# Shaping a minibinder against dihydroorotase

The starting design was a 66-residue minibinder with three helices, modelled against dihydroorotase from Flavobacteriaceae.

Target sequence: MKKYLITTVIALIATFSINAQEAKIKVEKGDLLEIVKPSSHEFKYINFPKKNFIIKRGGIANDKLVNGEEVVVTKVTKEKDGSTTISIKPTDGSRFYQAIPIVTVDFEKAIKSGEIKVLEI

Starting design: SQKKRLFTYAIIIIILLKLLKKDPDVSPEIIQFAINSVKNIIEIMRENGYHDSANKAERELNDALQ

Predicted starting complex, target first:
Amino acid sequence: MKKYLITTVIALIATFSINAQEAKIKVEKGDLLEIVKPSSHEFKYINFPKKNFIIKRGGIANDKLVNGEEVVVTKVTKEKDGSTTISIKPTDGSRFYQAIPIVTVDFEKAIKSGEIKVLEI
Amino acid sequence: SQKKRLFTYAIIIIILLKLLKKDPDVSPEIIQFAINSVKNIIEIMRENGYHDSANKAERELNDALQ
Repeated sequence: MKKYLITTVIALIATFSINAQEAKIKVEKGDLLEIVKPSSHEFKYINFPKKNFIIKRGGIANDKLVNGEEVVVTKVTKEKDGSTTISIKPTDGSRFYQAIPIVTVDFEKAIKSGEIKVLEI
Repeated sequence: SQKKRLFTYAIIIIILLKLLKKDPDVSPEIIQFAINSVKNIIEIMRENGYHDSANKAERELNDALQ
């Protein structure tokens, strides 16, 4: 391969990489999200209370009650390290696990892990 | 669409990586730069929640590296 062709290929790769960096997820109060499923045996980045607390509040600690649920962002907090914490509640006025009205989410990690997704309008 | 754009960039770089690998005069550093560039785009796809596209691009990268 000629030297100037290799240089052109390198420049092209760098250009695509730079343009890819412009992709940026963001969130605002009022945004609609969906709870998808736990990234492991339990949700790690949606900060639901422990099962025993849910049961003590009269709830049902079964993830089927929250999987697929549509939620709305009620608060957005930027942390010192640049990460985003949001508060969410079910859009239908229900409570998570029939007991928990609002929870916080480690937004970037929850999106990356697949625990939540943004609903496009 | 941003999802389609990111996937397209990853696939194009993988095609360019395959071309670079055919030329014995291309240094390992250039090959690694191309690999890292694809991995970075895959990471950006995961950060945006495009998991199916990221998984597909990762399979294509792994196939290219055999």

The binder's first two helices lay along a largely hydrophobic target helix, running from about I6 to Q21. Binder L6, Y9, I12, I13, L16 and L20 lined one side, and I30, F33, I41 and I44 the other, with V26 in the connecting loop. Further along, binder E43 formed a salt bridge with target K112, and binder H51 hydrogen-bonded to the backbone of target I111 and K112.

All the structures and binding outcomes here were computed, and none was measured. In each trial, a script made swaps in the best design so far, and the result was compared with that design.

## Trial 1: R46I/E47H

We began in the binder's second helix, where R46 grazed target K112, and E47 grazed target I25, I111 and K112. The variant was inferior by the score. H47 packed against K112, but I46 had no lasting contact, and binder E43 lost its salt bridge. Disturbing the charges around the target lysine may have cost more than the packing returned.

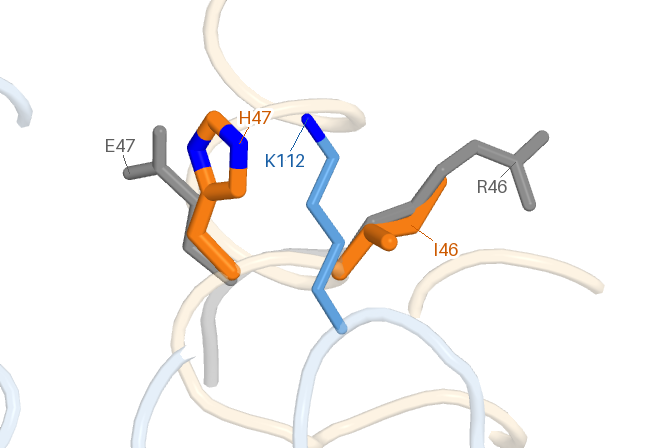
R46I/E47H near target K112, with old side chains in gray, new ones in orange and target residues in blue. Here and below, any dashes link polar atoms that lie close in one sampled model; the text follows the consensus of the predictions, so the two can differ.

## Trial 2: I11L/I12V

In the first helix, I11 had no regular partner on the target, while I12 rested on target F16. Predicted binding was about the same. L11 stayed off the interface, V12 still reached F16, and binder D23 gained a salt bridge with target K2. A slightly shorter hydrophobic side chain apparently sufficed at position 12.

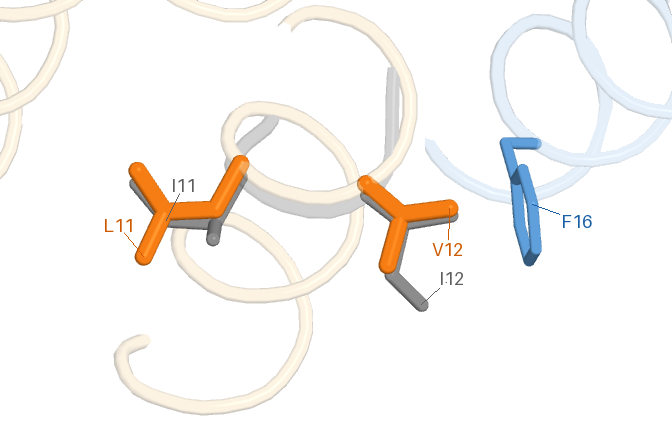
I11L/I12V beside target F16.

## Trial 3: I41V/D52K

I41 packed against target A20, and D52, in the third helix, had no steady target contact. The score hardly moved. Valine kept the A20 contact, and K52 found no partner, which probably explains why reversing the charge mattered so little.

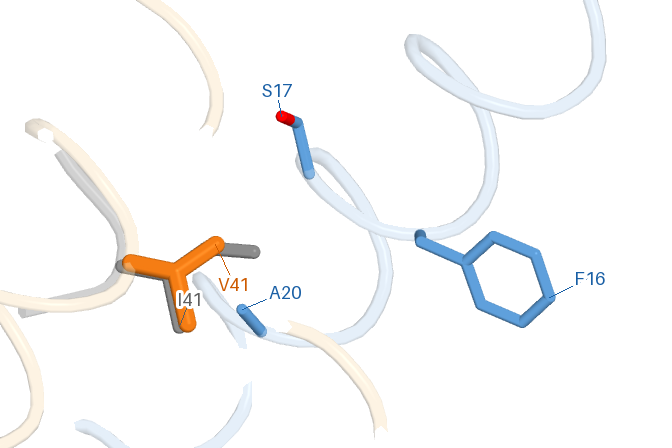
I41V with target F16, S17 and A20.

## Trial 4: I44T/R46K

I44 sat against target A20 and Q21, while R46 only brushed target K112. These swaps left predicted binding essentially unchanged. T44 merely skimmed target A20 and A23, and K46, still positive, skimmed I111 and K112. This design seemed to tolerate looser packing at position 44.

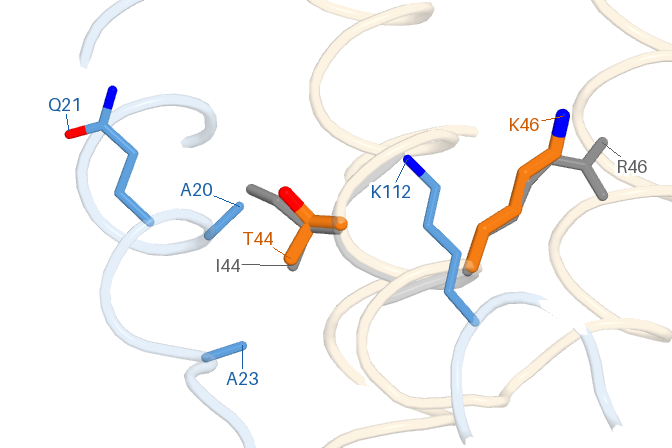
I44T/R46K with target A20, Q21, A23 and K112.

## Trial 5: L6F/A34Y

L6 nestled against target A20 and A23, and A34 lightly touched target I13. The pair was predicted to weaken binding greatly, and no reliable complex emerged. Both swaps put aromatic rings where smaller side chains had faced the target helix, so crowding was a plausible cause, from either or both.

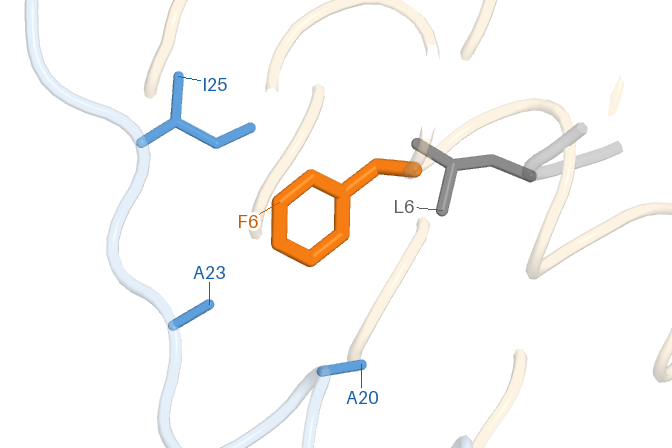
L6F with target A20, A23 and I25.

## Trial 6: D23V/N40Y

Loop residue D23 grazed target M1 and I6, and N40 grazed target Q21. The variant scored about level with the best design so far, still the starting one. V23 packed on target K2 and I6, and Y40 on target S17 and Q21. However, binder V26 let go of I6 and binder I44 of Q21, so the new contacts may simply have displaced old ones.

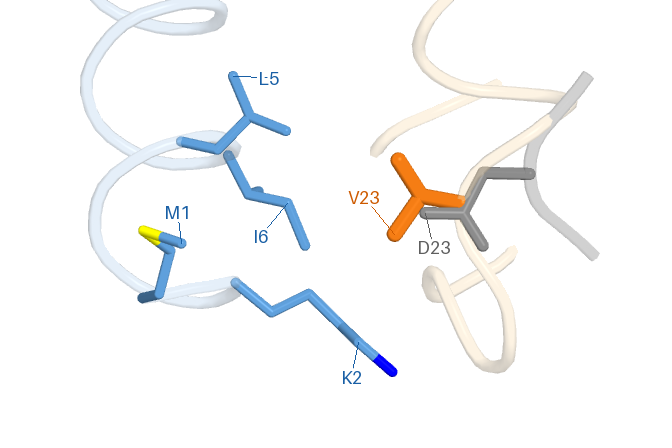
D23V with target M1, K2, L5 and I6.

## Trial 7: K3R/Y9E

K3 had no lasting target contact, whereas Y9 spread across target F16, N19 and A20. This design was superior by the score, and both swaps were carried forward.

R3 now reached target E120, an acidic partner well suited to arginine, while E9 touched only F16. Binder Q2 packed on target K26 and hydrogen-bonded to the backbone of target K24, and binder R5 bonded to the backbone of target N19. Binder E43 lost its bridge to target K112, and H51 its bond to target I111. The gain likely came from firmer anchoring of the binder's N-terminus, though neither swap could be credited alone.

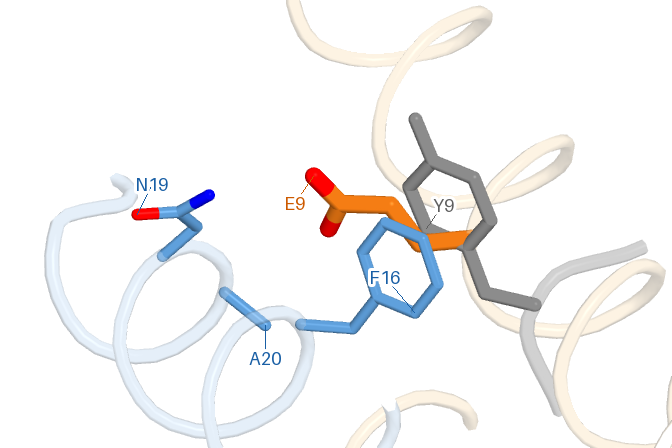
Y9E with target F16, N19 and A20.

## Trial 8: R5Q/I30V

R5 supplied that bond to the target's N19 backbone, and I30 packed on target I10. Predicted binding fell sharply. V30 held on to I10, but Q5 had no steady partner. Binder Q2 and R3 also lost their hold on target K24, K26 and E120, while the E43 bridge to target K112 returned. Arginine's long reach may have helped secure the whole N-terminus, although the valine could have contributed to the loss.

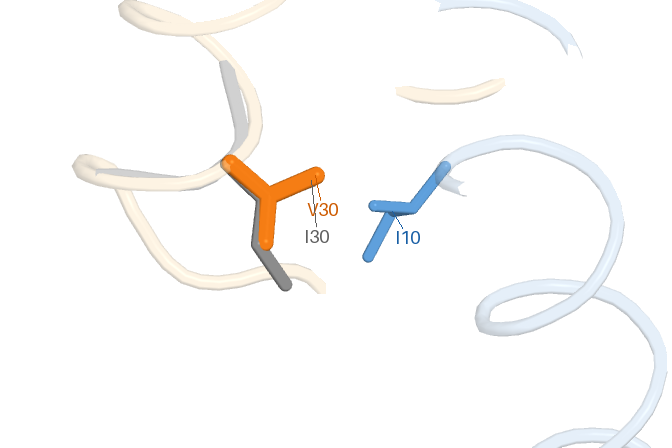
I30V near target I10, with the old binder superimposed on the new pose.

## Trial 9: I41V/N48L

I41 rested on target A20, while N48 both packed on target I25 and hydrogen-bonded to its backbone. By the score, the result was inferior. V41 kept its contact, and L48 packed along target A23, K24 and I25, but a leucine side chain cannot hydrogen-bond. Since I41V had been tolerated in trial 3, the missing bond was the likelier cause.

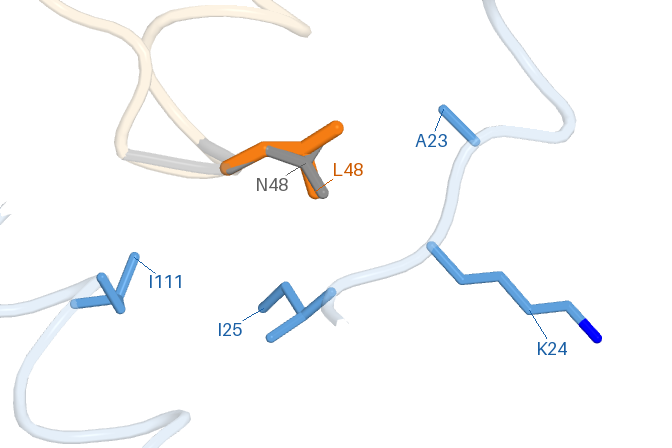
N48L with target A23, K24, I25 and I111.

## Trial 10: V26R/I30G

V26 and I30 covered target I6 and I10, respectively, near the start of the target helix. The swaps were predicted to weaken binding severely, leaving no trustworthy pose. Arginine brought charge to a greasy patch, and glycine removed a side chain and tends to loosen helices. Either could have undone this end of the interface.

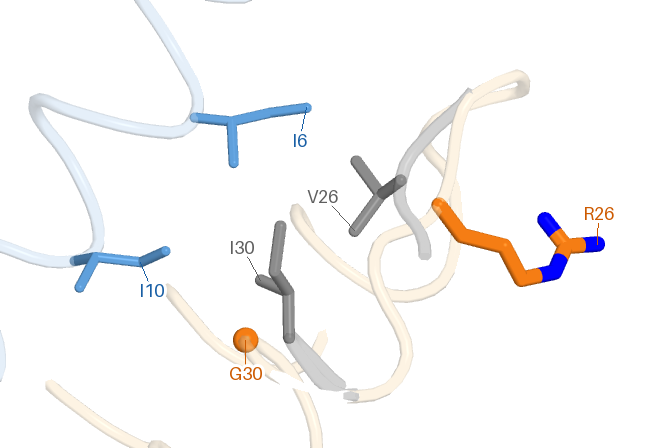
V26R/I30G with target I6 and I10.

## Trial 11: I44L/Y50W

I44 lay against target A20 and Q21, and loop residue Y50 against target V118. The variant was far inferior by the score. L44 kept both contacts and added target K24, but W50 found no stable partner. As in trial 8, binder Q2 and R3 lost their grip and the E43 bridge to target K112 reappeared. The larger ring may have fitted poorly beside the target strand, shifting the binder.

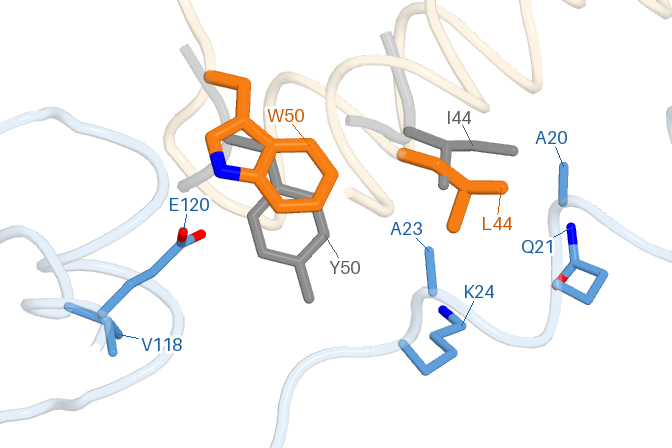
I44L/Y50W with target A20, Q21, A23, K24, V118 and E120.

## Trial 12: E9Y/I44A

E9 touched target F16, and I44 packed on target A20 and Q21. Here the model predicted much weaker binding. The restored tyrosine reached target F16 and N19, while A44 scarcely met A20. Binder R5 lost its bond to N19, and Q2 its packing on target K26. Tyrosine might have competed with R5 for room near N19, but the cavity left by alanine was also a candidate.

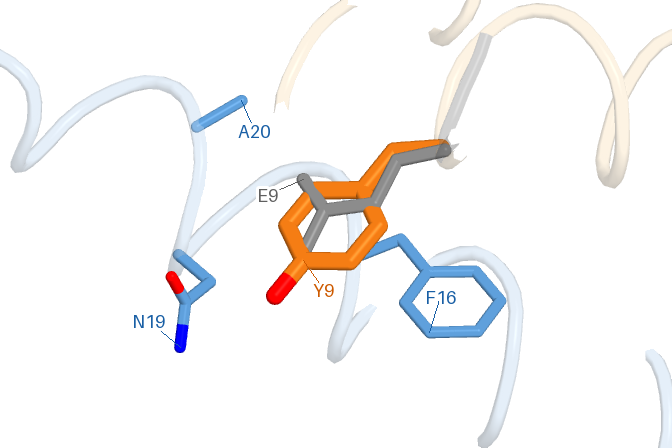
E9Y with target F16, N19 and A20, the old binder overlaid on the new pose.

## Trial 13: L6F/I44Q

L6 and I44 flanked target A20, with L6 also touching target A23 and I44 target Q21. The score dropped steeply, and the binder could not be placed with confidence. L6F had now met this fate with two different companions, suggesting too little room for the ring, though polar glutamine may also have suited the site poorly.

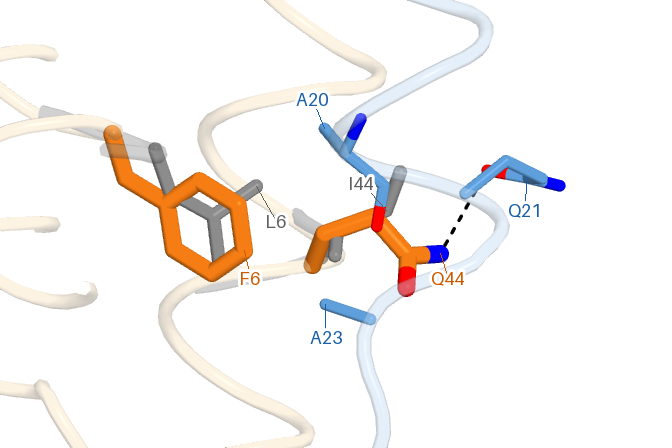
L6F/I44Q with target A20, Q21 and A23.

## Trial 14: V38A/D52K

V38 had no steady target contact. D52 by now formed a salt bridge with target K117 and a backbone hydrogen bond with target E120, while packing close to that glutamate's like charge. The pair was predicted to strengthen binding and became the best design so far.

A38 remained off the interface. K52 gave up the bridge but kept the bond and packing with E120, so relief of repulsion was a reasonable explanation, although V38A was never tested alone. That would also fit trial 3, where D52K came without benefit while position 52 was out of contact.

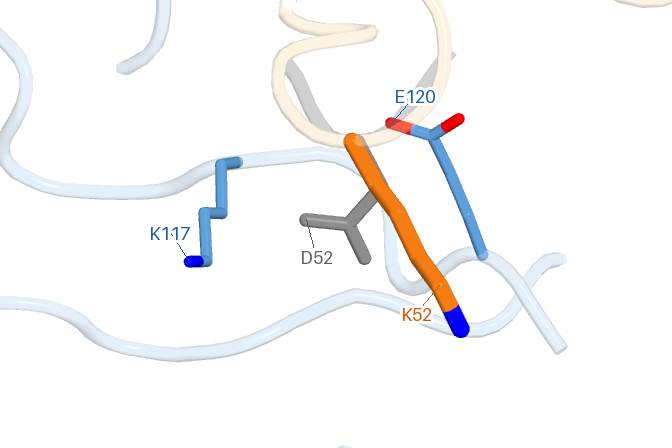
D52K with target K117 and E120.

## Trial 15: Q2L/K52L

Q2 packed on target A23 and K26 and bonded to the K24 backbone, while K52 engaged target E120. This variant proved far inferior by the score. L2 retained only A23, and L52 came away from the target. Binder R3 lost E120 too, G49 and Y50 lost target V118, and the E43 bridge to target K112 came back. Leucines presumably could not replace the polar interactions holding this region together.

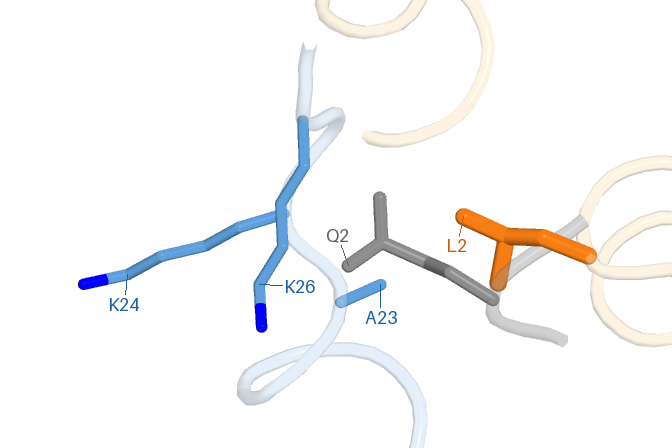
Q2L with target A23, K24 and K26.

## Trial 16: E43K/E47D

E43 had no regular target partner at this stage, and E47 just brushed target I25 and I111. The score rated the variant superior, so both swaps were kept. K43 made no steady contact, D47 brushed the same residues, and binder N40 lost a hydrogen bond to target Q21. The contacts did not explain the gain.

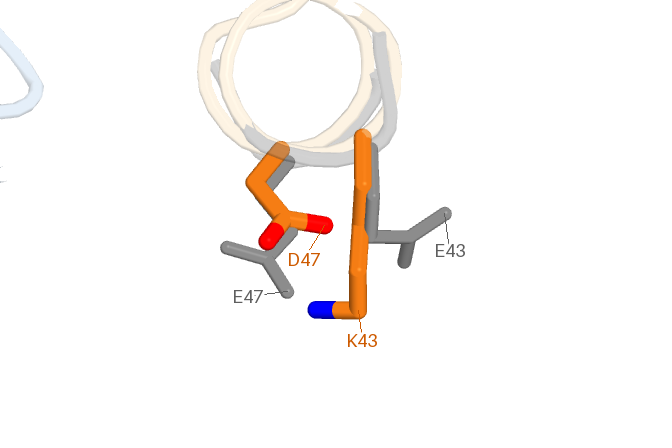
E43K/E47D, with no target residue near enough to be drawn.

## Trial 17: L20M/F33Y

L20 packed on target V9, and F33 on target I13 and A14. There was no appreciable change in predicted binding, and the swaps were not adopted. M20 still met V9, while Y33 kept only I13. Binder S37 lost a hydrogen bond to target S17, and binder K52 gained one to the target's E120 backbone. Side chains of similar size and character seemed acceptable here.

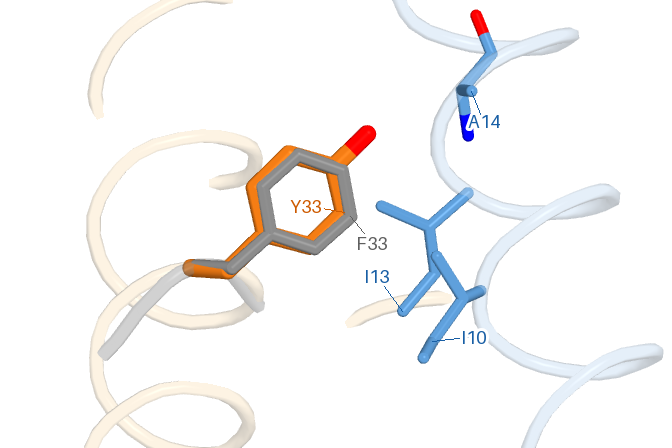
F33Y with target I10, I13 and A14.

## Trial 18: E9D/G49F

E9 lay on target F16, and G49 made a backbone-to-backbone hydrogen bond with target V118. The changes were predicted to weaken binding drastically, and no dependable pose was found. Glycine can adopt loop conformations that phenylalanine resists, so that backbone pairing may have been disrupted. The shorter aspartate could also have fallen short of F16.

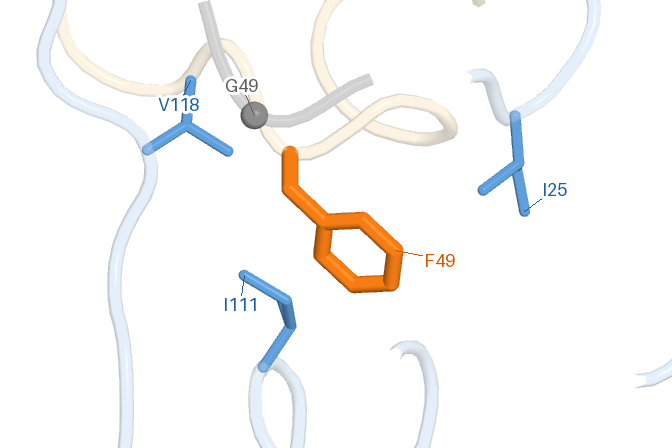
G49F with target I25, I111 and V118.

## Trial 19: Q2E/K52E

Q2 held target A23, K24 and K26, and K52 sat against target E120. The design was far inferior by the score and yielded no convincing complex. Glutamate at position 2 lacked glutamine's hydrogen-bond donor, and at position 52 it would have put negative charge back beside E120. Either change might have been responsible.

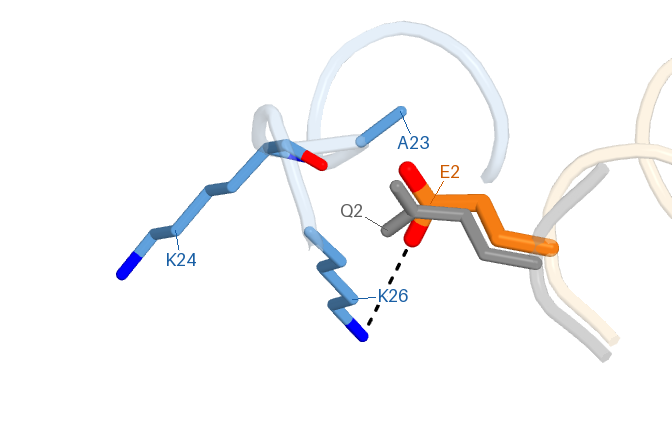
Q2E with target A23, K24 and K26.

## What this target wants from a binder

The best design overall came from trial 16 and carried K3R/Y9E/V38A/E43K/E47D/D52K. It was far superior to the start by the score, with a confidently predicted interface.

Final design: SQRKRLFTEAIIIIILLKLLKKDPDVSPEIIQFAINSAKNIIKIMRDNGYHKSANKAERELNDALQ

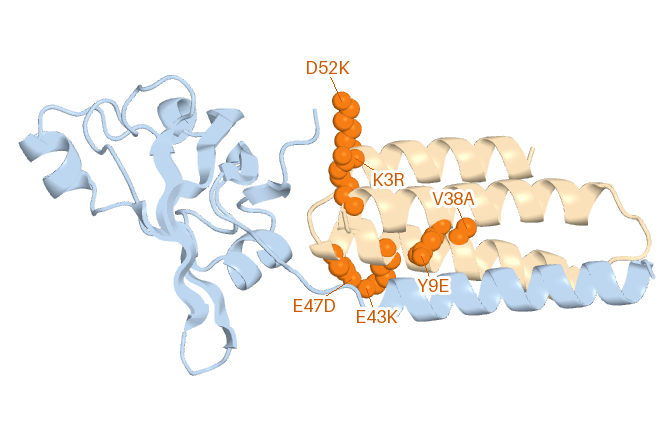
The whole final complex, with the target in pale blue, the binder in pale orange and side chains that differ from the start as orange spheres.

Along the target helix, the predictions favored a hydrophobic lining from binder L6, I12, I13, L16, L20, V26, I30, F33, I41 and I44, joined by E9 against target F16 and S37 bonded to target S17. Conservative changes at binder positions 12, 20, 33 and 41 were tolerated in at least one pairing.

Beyond that lining, they favored polar side chains that bond to the target's backbone: binder Q2 to K24, R5 to N19 and N48 to I25. They also favored a flexible binder G49 and a Y50 against target V118, and positive charge at binder positions 3 and 52 around target E120. In the final model, R3 formed a salt bridge with that glutamate, and binder residues 51 to 53 hydrogen-bonded to it.

Because swaps came in pairs, the warnings are inferences. The predictions argued against bulky rings at binder positions 6 and 49, tryptophan at 50, charge at 26 together with glycine at 30, an acid facing target E120, and leucine in place of the polar anchors. Nor did they reward the bridge to target K112, which reappeared only in designs that had lost their N-terminal hold on target K24, K26 and E120.